# Nanobody variants against acyl carrier protein

The starting design was a 115-residue nanobody that sat with its three CDR loops against a mostly helical face of acyl carrier protein.

Target sequence: MATFDDVKAVVAEQLSIDADAVKMESKIIEDLGADSLDVVELIMALEEKFEVEIPDSDAEKLIKIEDVVNYIDNLKK

Starting nanobody: QLQLVESGGGLVQAGGSMRLSCAASRNIRILDVGWHRQAPGKQRELVAKISRGGIDYADSVKGRFTISRDNTKNTVYLQMNSLKVEDTAVYYCAAEVVFYHRTYWGQGTQVTVSS

Predicted structure:
Amino acid sequence: MATFDDVKAVVAEQLSIDADAVKMESKIIEDLGADSLDVVELIMALEEKFEVEIPDSDAEKLIKIEDVVNYIDNLKK
Amino acid sequence: QLQLVESGGGLVQAGGSMRLSCAASRNIRILDVGWHRQAPGKQRELVAKISRGGIDYADSVKGRFTISRDNTKNTVYLQMNSLKVEDTAVYYCAAEVVFYHRTYWGQGTQVTVSS
Repeated sequence: MATFDDVKAVVAEQLSIDADAVKMESKIIEDLGADSLDVVELIMALEEKFEVEIPDSDAEKLIKIEDVVNYIDNLKK
Repeated sequence: QLQLVESGGGLVQAGGSMRLSCAASRNIRILDVGWHRQAPGKQRELVAKISRGGIDYADSVKGRFTISRDNTKNTVYLQMNSLKVEDTAVYYCAAEVVFYHRTYWGQGTQVTVSS
């Protein structure tokens, strides 16, 4: 679960929330309180952390934290 | 909230050059950012767009206008060369969050090309 721990840390920092509030099933907007620009900045932070590019077509599918974790893990293949 | 502030417009003679700037209040690195223009009595039209996938130009400006960005300054530029009277318009900066279908607009800057 190293990817989840890294994602959790980035999300908690970017959204200024308690890391313990971030769960795999958490919806980034509805559960964690992000707005559209927060998600843009989160995408940029994830790209920097994991040294990847996340195209718009993939970004629109990242609704829950588990979507992000799975996306990152699939890129490492 | 994203704010976009255009600058650099004004009066220029035909054949001249001008550079517009669009300064963003937030990081816009992954957004589609473009310039649109609206001449009197006409509809607003896309002039140039820069995205992570590339750059698009309207046919009427290809070879004369160049869009670029400086991500360290959250700024997008439009270099306009070989200006024509037909380029006279209010030029607007627009930034789009494509995956949410949301567009932010600046206030516009007037460009007037005199013969």

Every structure and binding outcome here came from computation, and none was measured. Residues are numbered sequentially along each chain, without an antibody numbering scheme.

At the centre, the binder's Ile30, Leu31, Val97 and Phe99 gathered around target Val40, with Ile30 also reaching Ile43 and Met44. The binder's Tyr100 lay against target Ile29, Ser36 and Val39, and its Leu2 and Tyr104 against Leu37. Acidic target residues bordered this hydrophobic patch: Glu41 paired with binder Arg26, and Glu47 with binder Arg29 and Arg52. Each variant was made from, and compared with, the best design so far, called the parent.

1. Arg26Asn weakened predicted binding. In the parent, this CDR1 arginine formed a salt bridge with target Glu41, which a short, neutral amide cannot do. The variant could not be placed reliably on the target, so whether the missing bridge was responsible remained uncertain.

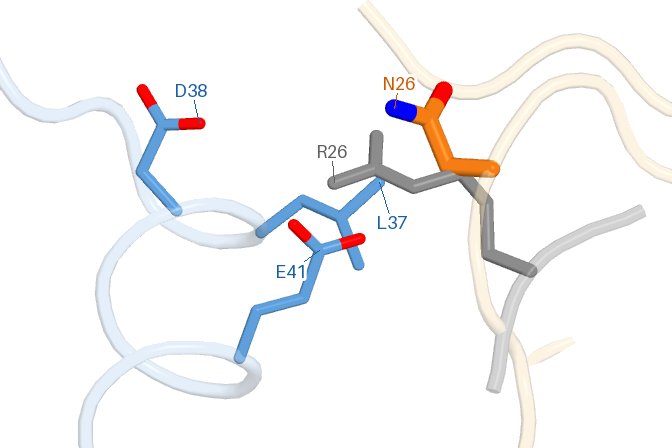
Arg26Asn near target Leu37, Asp38 and Glu41, with the old side chain in gray, the new one in orange and target residues in blue. Only one of the repeated predictions is pictured each time, with dashes for its possible hydrogen bonds; only those that persist from model to model count as bonds in the text.

2. Arg26Tyr also gave a predicted loss. Tyrosine offered bulk and a hydroxyl in place of the charge that had paired with target Glu41. No dependable model of the complex emerged to show whether the ring found a partner.

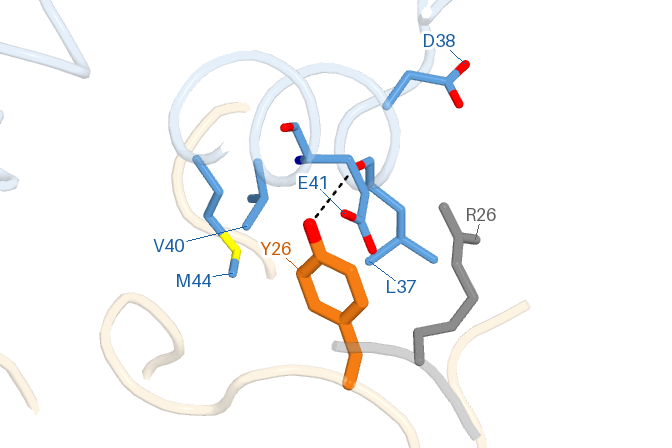
Arg26Tyr with target Leu37, Glu41 and Met44.

3. Arg26Lys was less likely to bind, by the model, and its position on the target was uncertain. Lysine kept the positive charge, though with less reach and different hydrogen-bonding geometry. Charge near target Glu41 was therefore apparently not enough to reproduce the parent's behaviour.

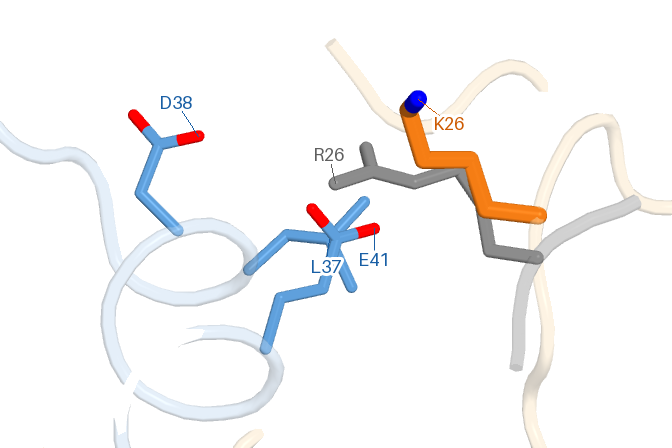
Arg26Lys beside target Leu37, Asp38 and Glu41.

4. With Phe99Tyr, the modelled interface deteriorated. This CDR3 ring had rested against target Val40, Asp56, Ala59 and Glu60. Burying a hydroxyl is costly unless it finds a hydrogen-bond partner, which may explain the result, although the new contacts could not be established.

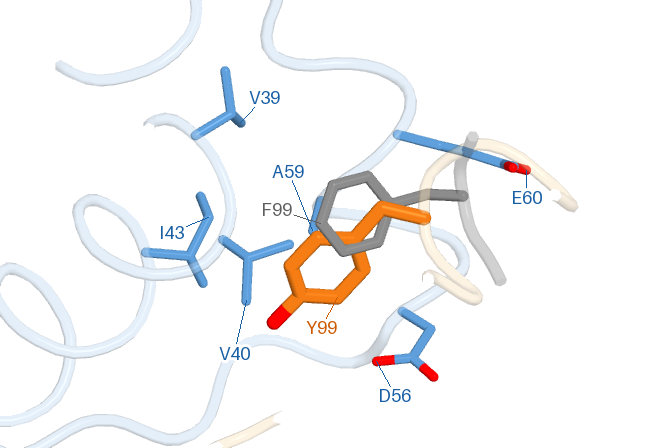
Phe99Tyr among target Val40, Asp56, Ala59 and Glu60.

5. Predicted binding was weaker for Tyr100Arg. The CDR3 tyrosine had covered target Ile29, Ser36 and Val39, a largely nonpolar spot. The variant had no trustworthy docking arrangement, but a charged group would plausibly be ill suited to that surface, even on an acidic protein.

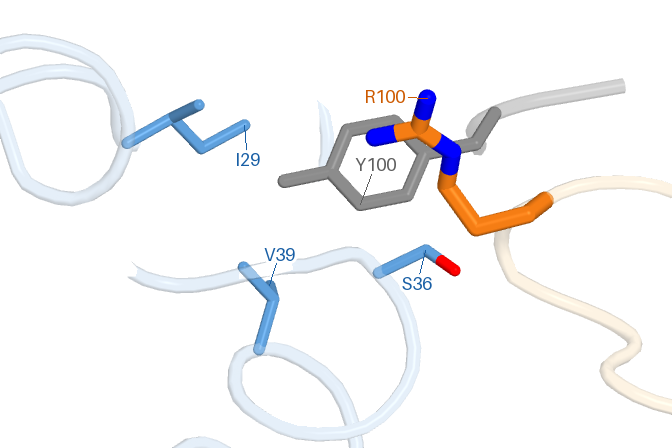
Tyr100Arg with target Ile29, Ser36 and Val39.

6. Tyr100Leu brought a predicted gain and was carried forward. Leucine stayed in contact with target Ser36 and Val39 while giving up Ile29. A compact aliphatic side chain may have fitted this stretch of helix more comfortably than the ring, despite its shorter reach.

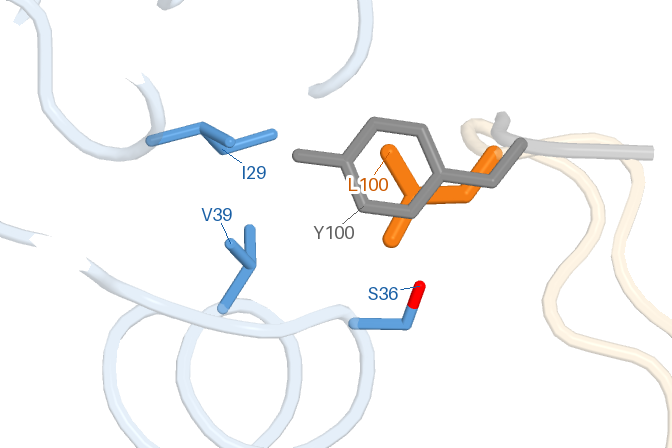
Tyr100Leu with target Ile29, Ser36 and Val39.

7. Arg102Ile improved the modelled interface and joined Leu100 in the parent. Both the old and new CDR3 side chains only grazed target Ser36, and binder Leu100 lost its contact with target Val39. The contacts did not explain the gain; an effect on loop shape was one possibility.

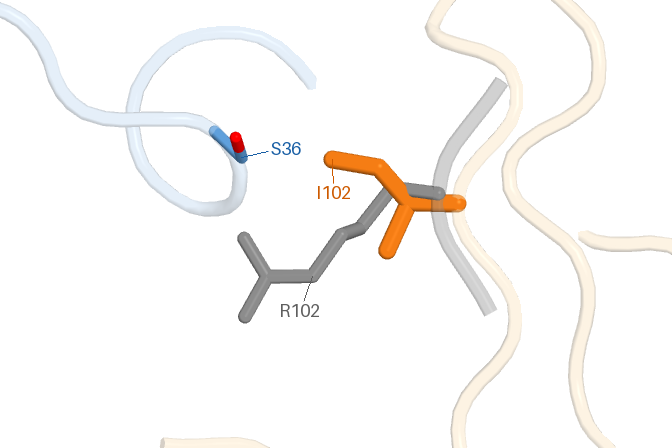
Arg102Ile near target Ser36.

8. Ile30Tyr caused a large predicted loss. This CDR1 isoleucine had nestled against target Val40, Ile43 and Met44, in the middle of the hydrophobic patch. No reliable complex was obtained with tyrosine, whose long, polar-tipped side chain was probably too much for the space against the helix.

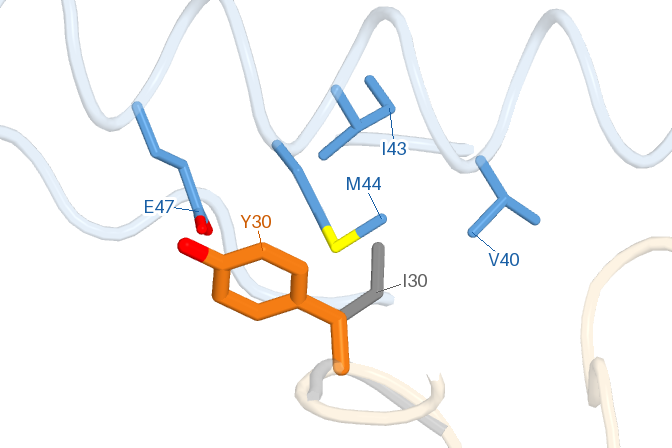
Ile30Tyr laid onto the parent's pose, with target Val40, Ile43, Met44 and Glu47.

9. Asn27Ile made the nanobody far less likely to bind, by the model. The CDR1 asparagine had leaned on target Met44, seemingly a good neighbour for isoleucine, yet the variant could not be docked with confidence. Asparagine can adopt backbone conformations that β-branched residues resist, so the loop itself may have suffered.

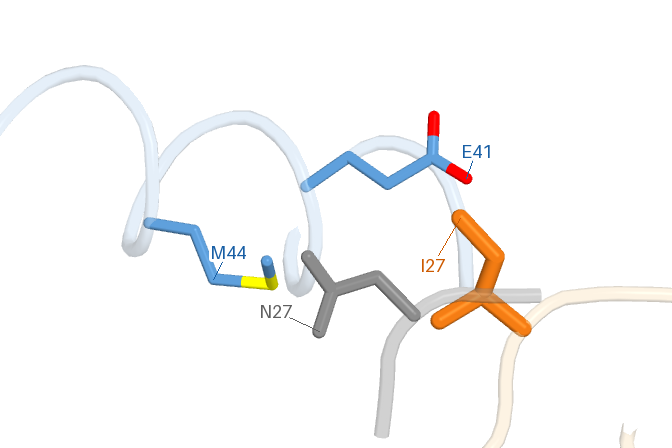
Asn27Ile beside target Glu41 and Met44.

10. Val98Arg was predicted to weaken binding greatly. The CDR3 valine had lain against target Asp56, and although arginine could in principle pair with that acid, no credible bound arrangement appeared. The position may have had too little room for a long side chain, whatever its charge.

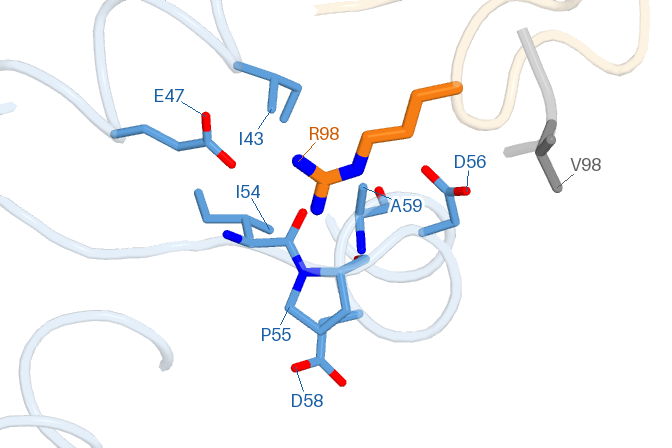
Val98Arg laid onto the parent's pose, with target Glu47, Ile54, Asp56 and Ala59.

11. Val98Leu likewise produced a large predicted loss. Leucine kept the hydrophobic character next to target Asp56, adding just one carbon and moving the branch point, but its contacts could not be defined. Together with the arginine result, this suggested a need for valine's small, β-branched shape.

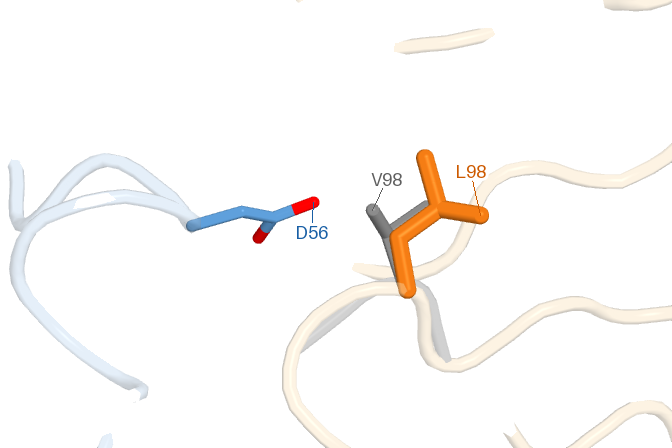
Val98Leu next to target Asp56.

12. With Leu100Phe, predicted binding was weaker. The parent's leucine touched target Ser36, whereas phenylalanine also reached Ile29 and Val39, as the original tyrosine had. The wider contact did not account for the loss, but both aromatic residues had now fared worse than leucine, hinting that shape mattered more than coverage.

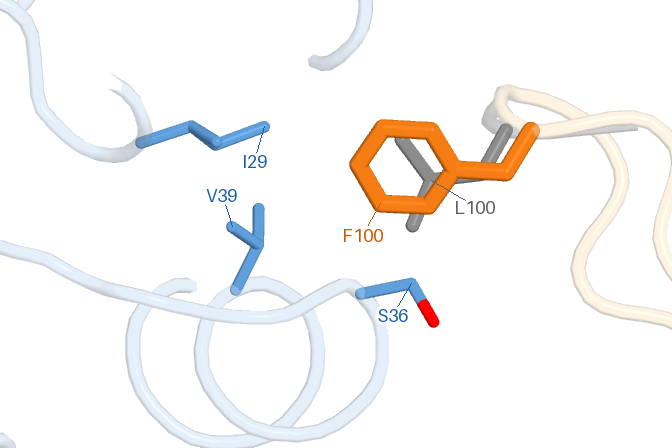
Leu100Phe with target Ile29, Ser36 and Val39.

13. The modelled interface deteriorated sharply with Leu31Val. This CDR1 leucine belonged to the cluster around target Val40. Valine is also nonpolar but shorter, and it may have left a gap there, though the variant's placement was too uncertain to confirm that.

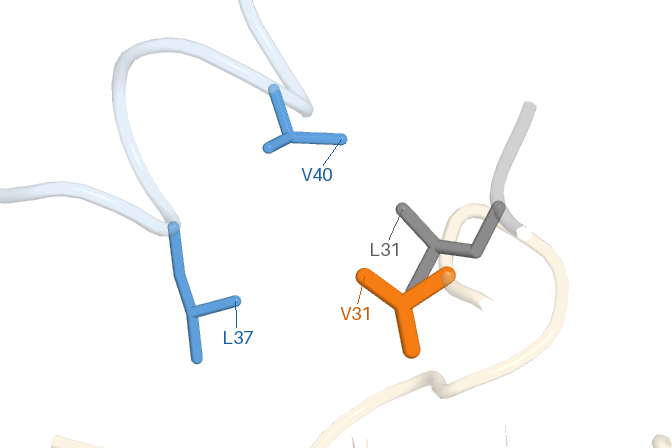
Leu31Val near target Leu37 and Val40.

14. Arg26Asn, now on the parent carrying Leu100 and Ile102, strengthened predicted binding and was kept. Arginine had contacted target Leu37 and bridged to Glu41; asparagine merely brushed both, while binder Leu100 regained target Val39. The salt bridge was evidently dispensable here, and a small reseating of the nanobody may have helped. Since the same mutation had been a predicted loss in the starting design, its effect appeared to depend on the CDR3 background.

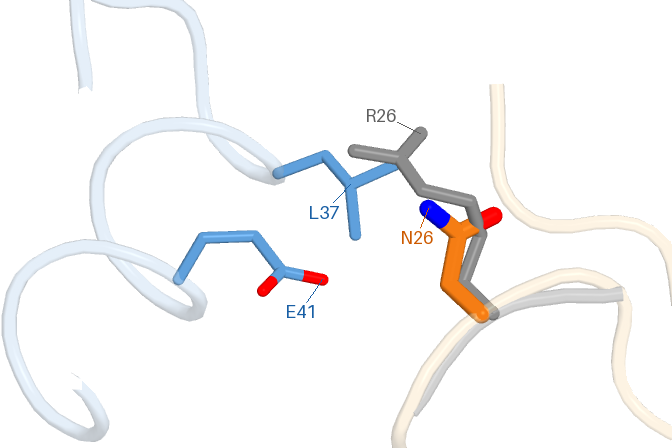
Arg26Asn beside target Leu37 and Glu41.

15. Val97Leu left predicted binding much weaker. The CDR3 valine had sat directly against target Val40, and the variant yielded no well-defined complex. With several binder side chains converging on that residue, even one extra carbon may have crowded the centre.

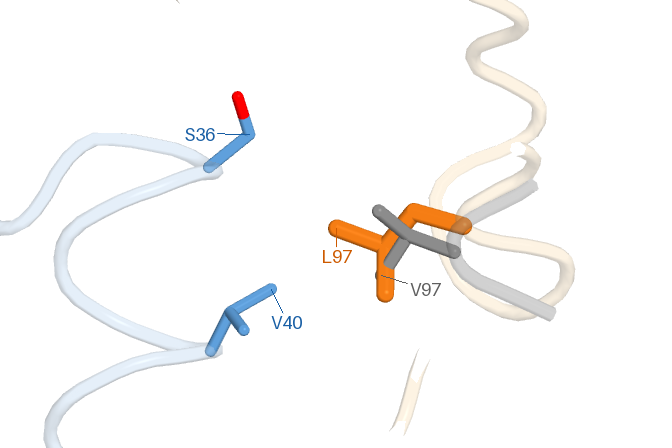
Val97Leu with target Ser36 and Val40.

16. His101Gly resulted in a large predicted loss. The CDR3 histidine had made only glancing contact with target Glu60, and the variant could not be positioned reliably, so contacts offered little explanation. Glycine may have loosened the loop that presented the binder's Phe99 and Leu100.

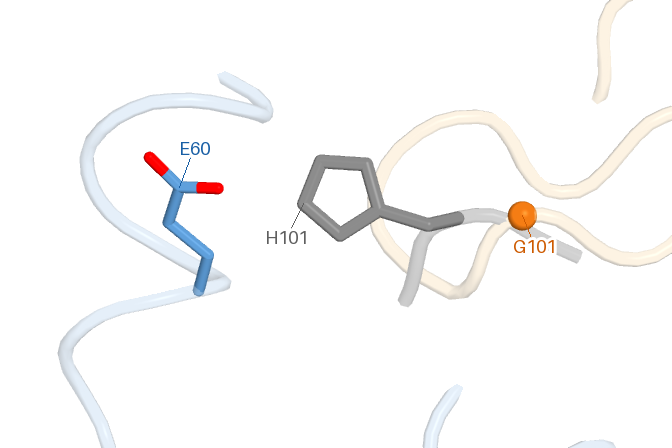
His101Gly near target Glu60.

17. Leu31Phe was less likely to bind, by the model. The ring still met target Val40, binder Arg52 gained a salt bridge to target Asp56, and binder Ile102 settled against Ser36. However, the binder's Val97, Val98 and Phe99 lost contact with target Val40, Asp56 and Val39, respectively. The larger residue seemed to have displaced CDR3, at a cost the new contacts did not repay.

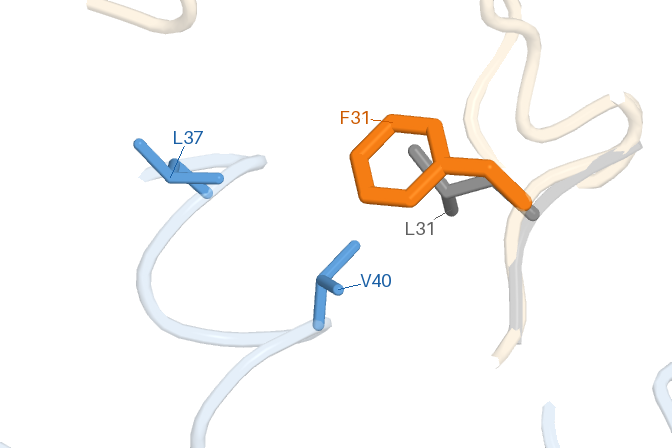
Leu31Phe near target Leu37 and Val40.

18. Arg52Asn severely weakened predicted binding. This CDR2 arginine had formed salt bridges with target Glu47 and Glu53, lain along the latter, and hydrogen-bonded to the backbone of Ile54. The variant gave no convincing complex, probably because asparagine lacked the charge and length to engage both the target's helix and its adjoining loop.

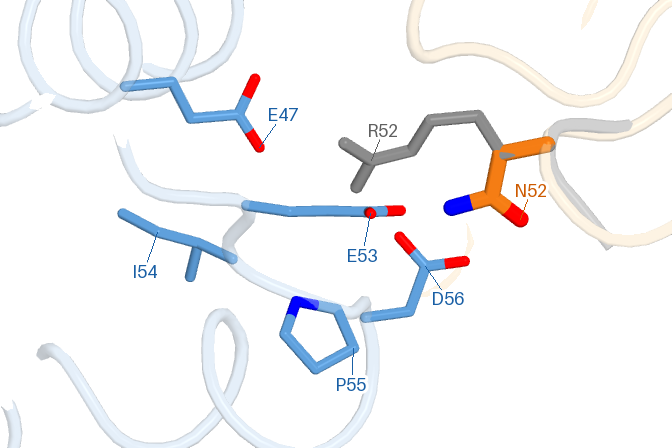
Arg52Asn laid onto the parent's pose, with target Glu47, Glu53 and Ile54.

19. Phe99Tyr, repeated on the current parent, gave a large predicted loss. Tyrosine retained target Asp56, Ala59 and Glu60 but lost the phenylalanine's contacts with Val39, Val40 and Ile43, and binder Val98 came away from target Asp56. The hydroxyl probably kept the ring out of the hydrophobic side of its site, consistent with the earlier result at this position.

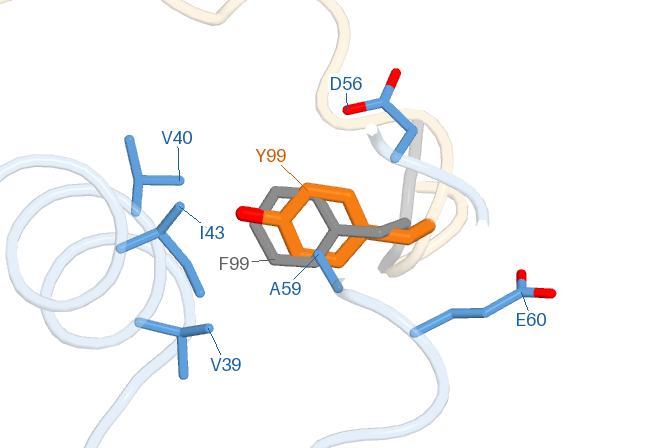
Phe99Tyr among target Val39, Val40, Ile43, Asp56, Ala59 and Glu60.

The best design overall was variant 14, Arg26Asn + Tyr100Leu + Arg102Ile. By the model, it was far more likely to bind than the starting design, although confidence in its predicted interface was moderate.

Final nanobody: QLQLVESGGGLVQAGGSMRLSCAASNNIRILDVGWHRQAPGKQRELVAKISRGGIDYADSVKGRFTISRDNTKNTVYLQMNSLKVEDTAVYYCAAEVVFLHITYWGQGTQVTVSS

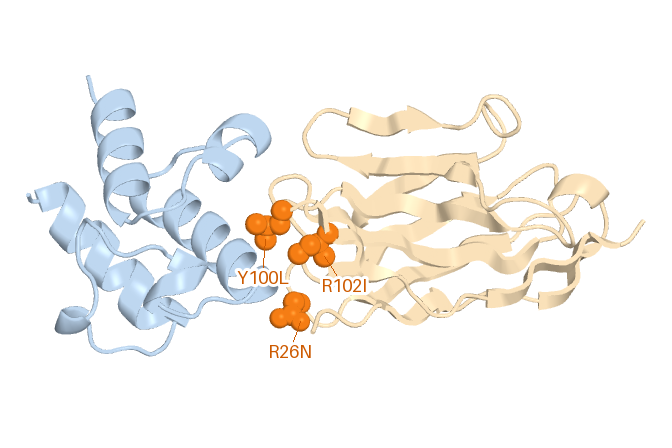
The whole final complex, with the target in pale blue, the binder in pale orange and side chains that differ from the start as orange spheres.

The predictions favored a closely fitted nonpolar surface over the target's Val39, Val40, Ile43 and Met44. On the binder, that meant isoleucine at 30, leucine at 31, valine at 97 and phenylalanine at 99, with another small valine at 98 beside target Asp56. At binder position 100, leucine was preferred to an aromatic ring or arginine. The acidic rim suited a long, positive side chain at binder position 52; the binder's Arg29 also paired with target Glu47 but was never varied.

Around this core, the predictions favored keeping the binder's Asn27 and His101 and placing isoleucine at 102, while asparagine at 26 helped only with the altered CDR3. They disfavored extra bulk at binder positions 30, 31, 97 and 98, a shorter side chain at 31, a hydroxyl at 99, glycine at 101 and a short, neutral replacement for Arg52.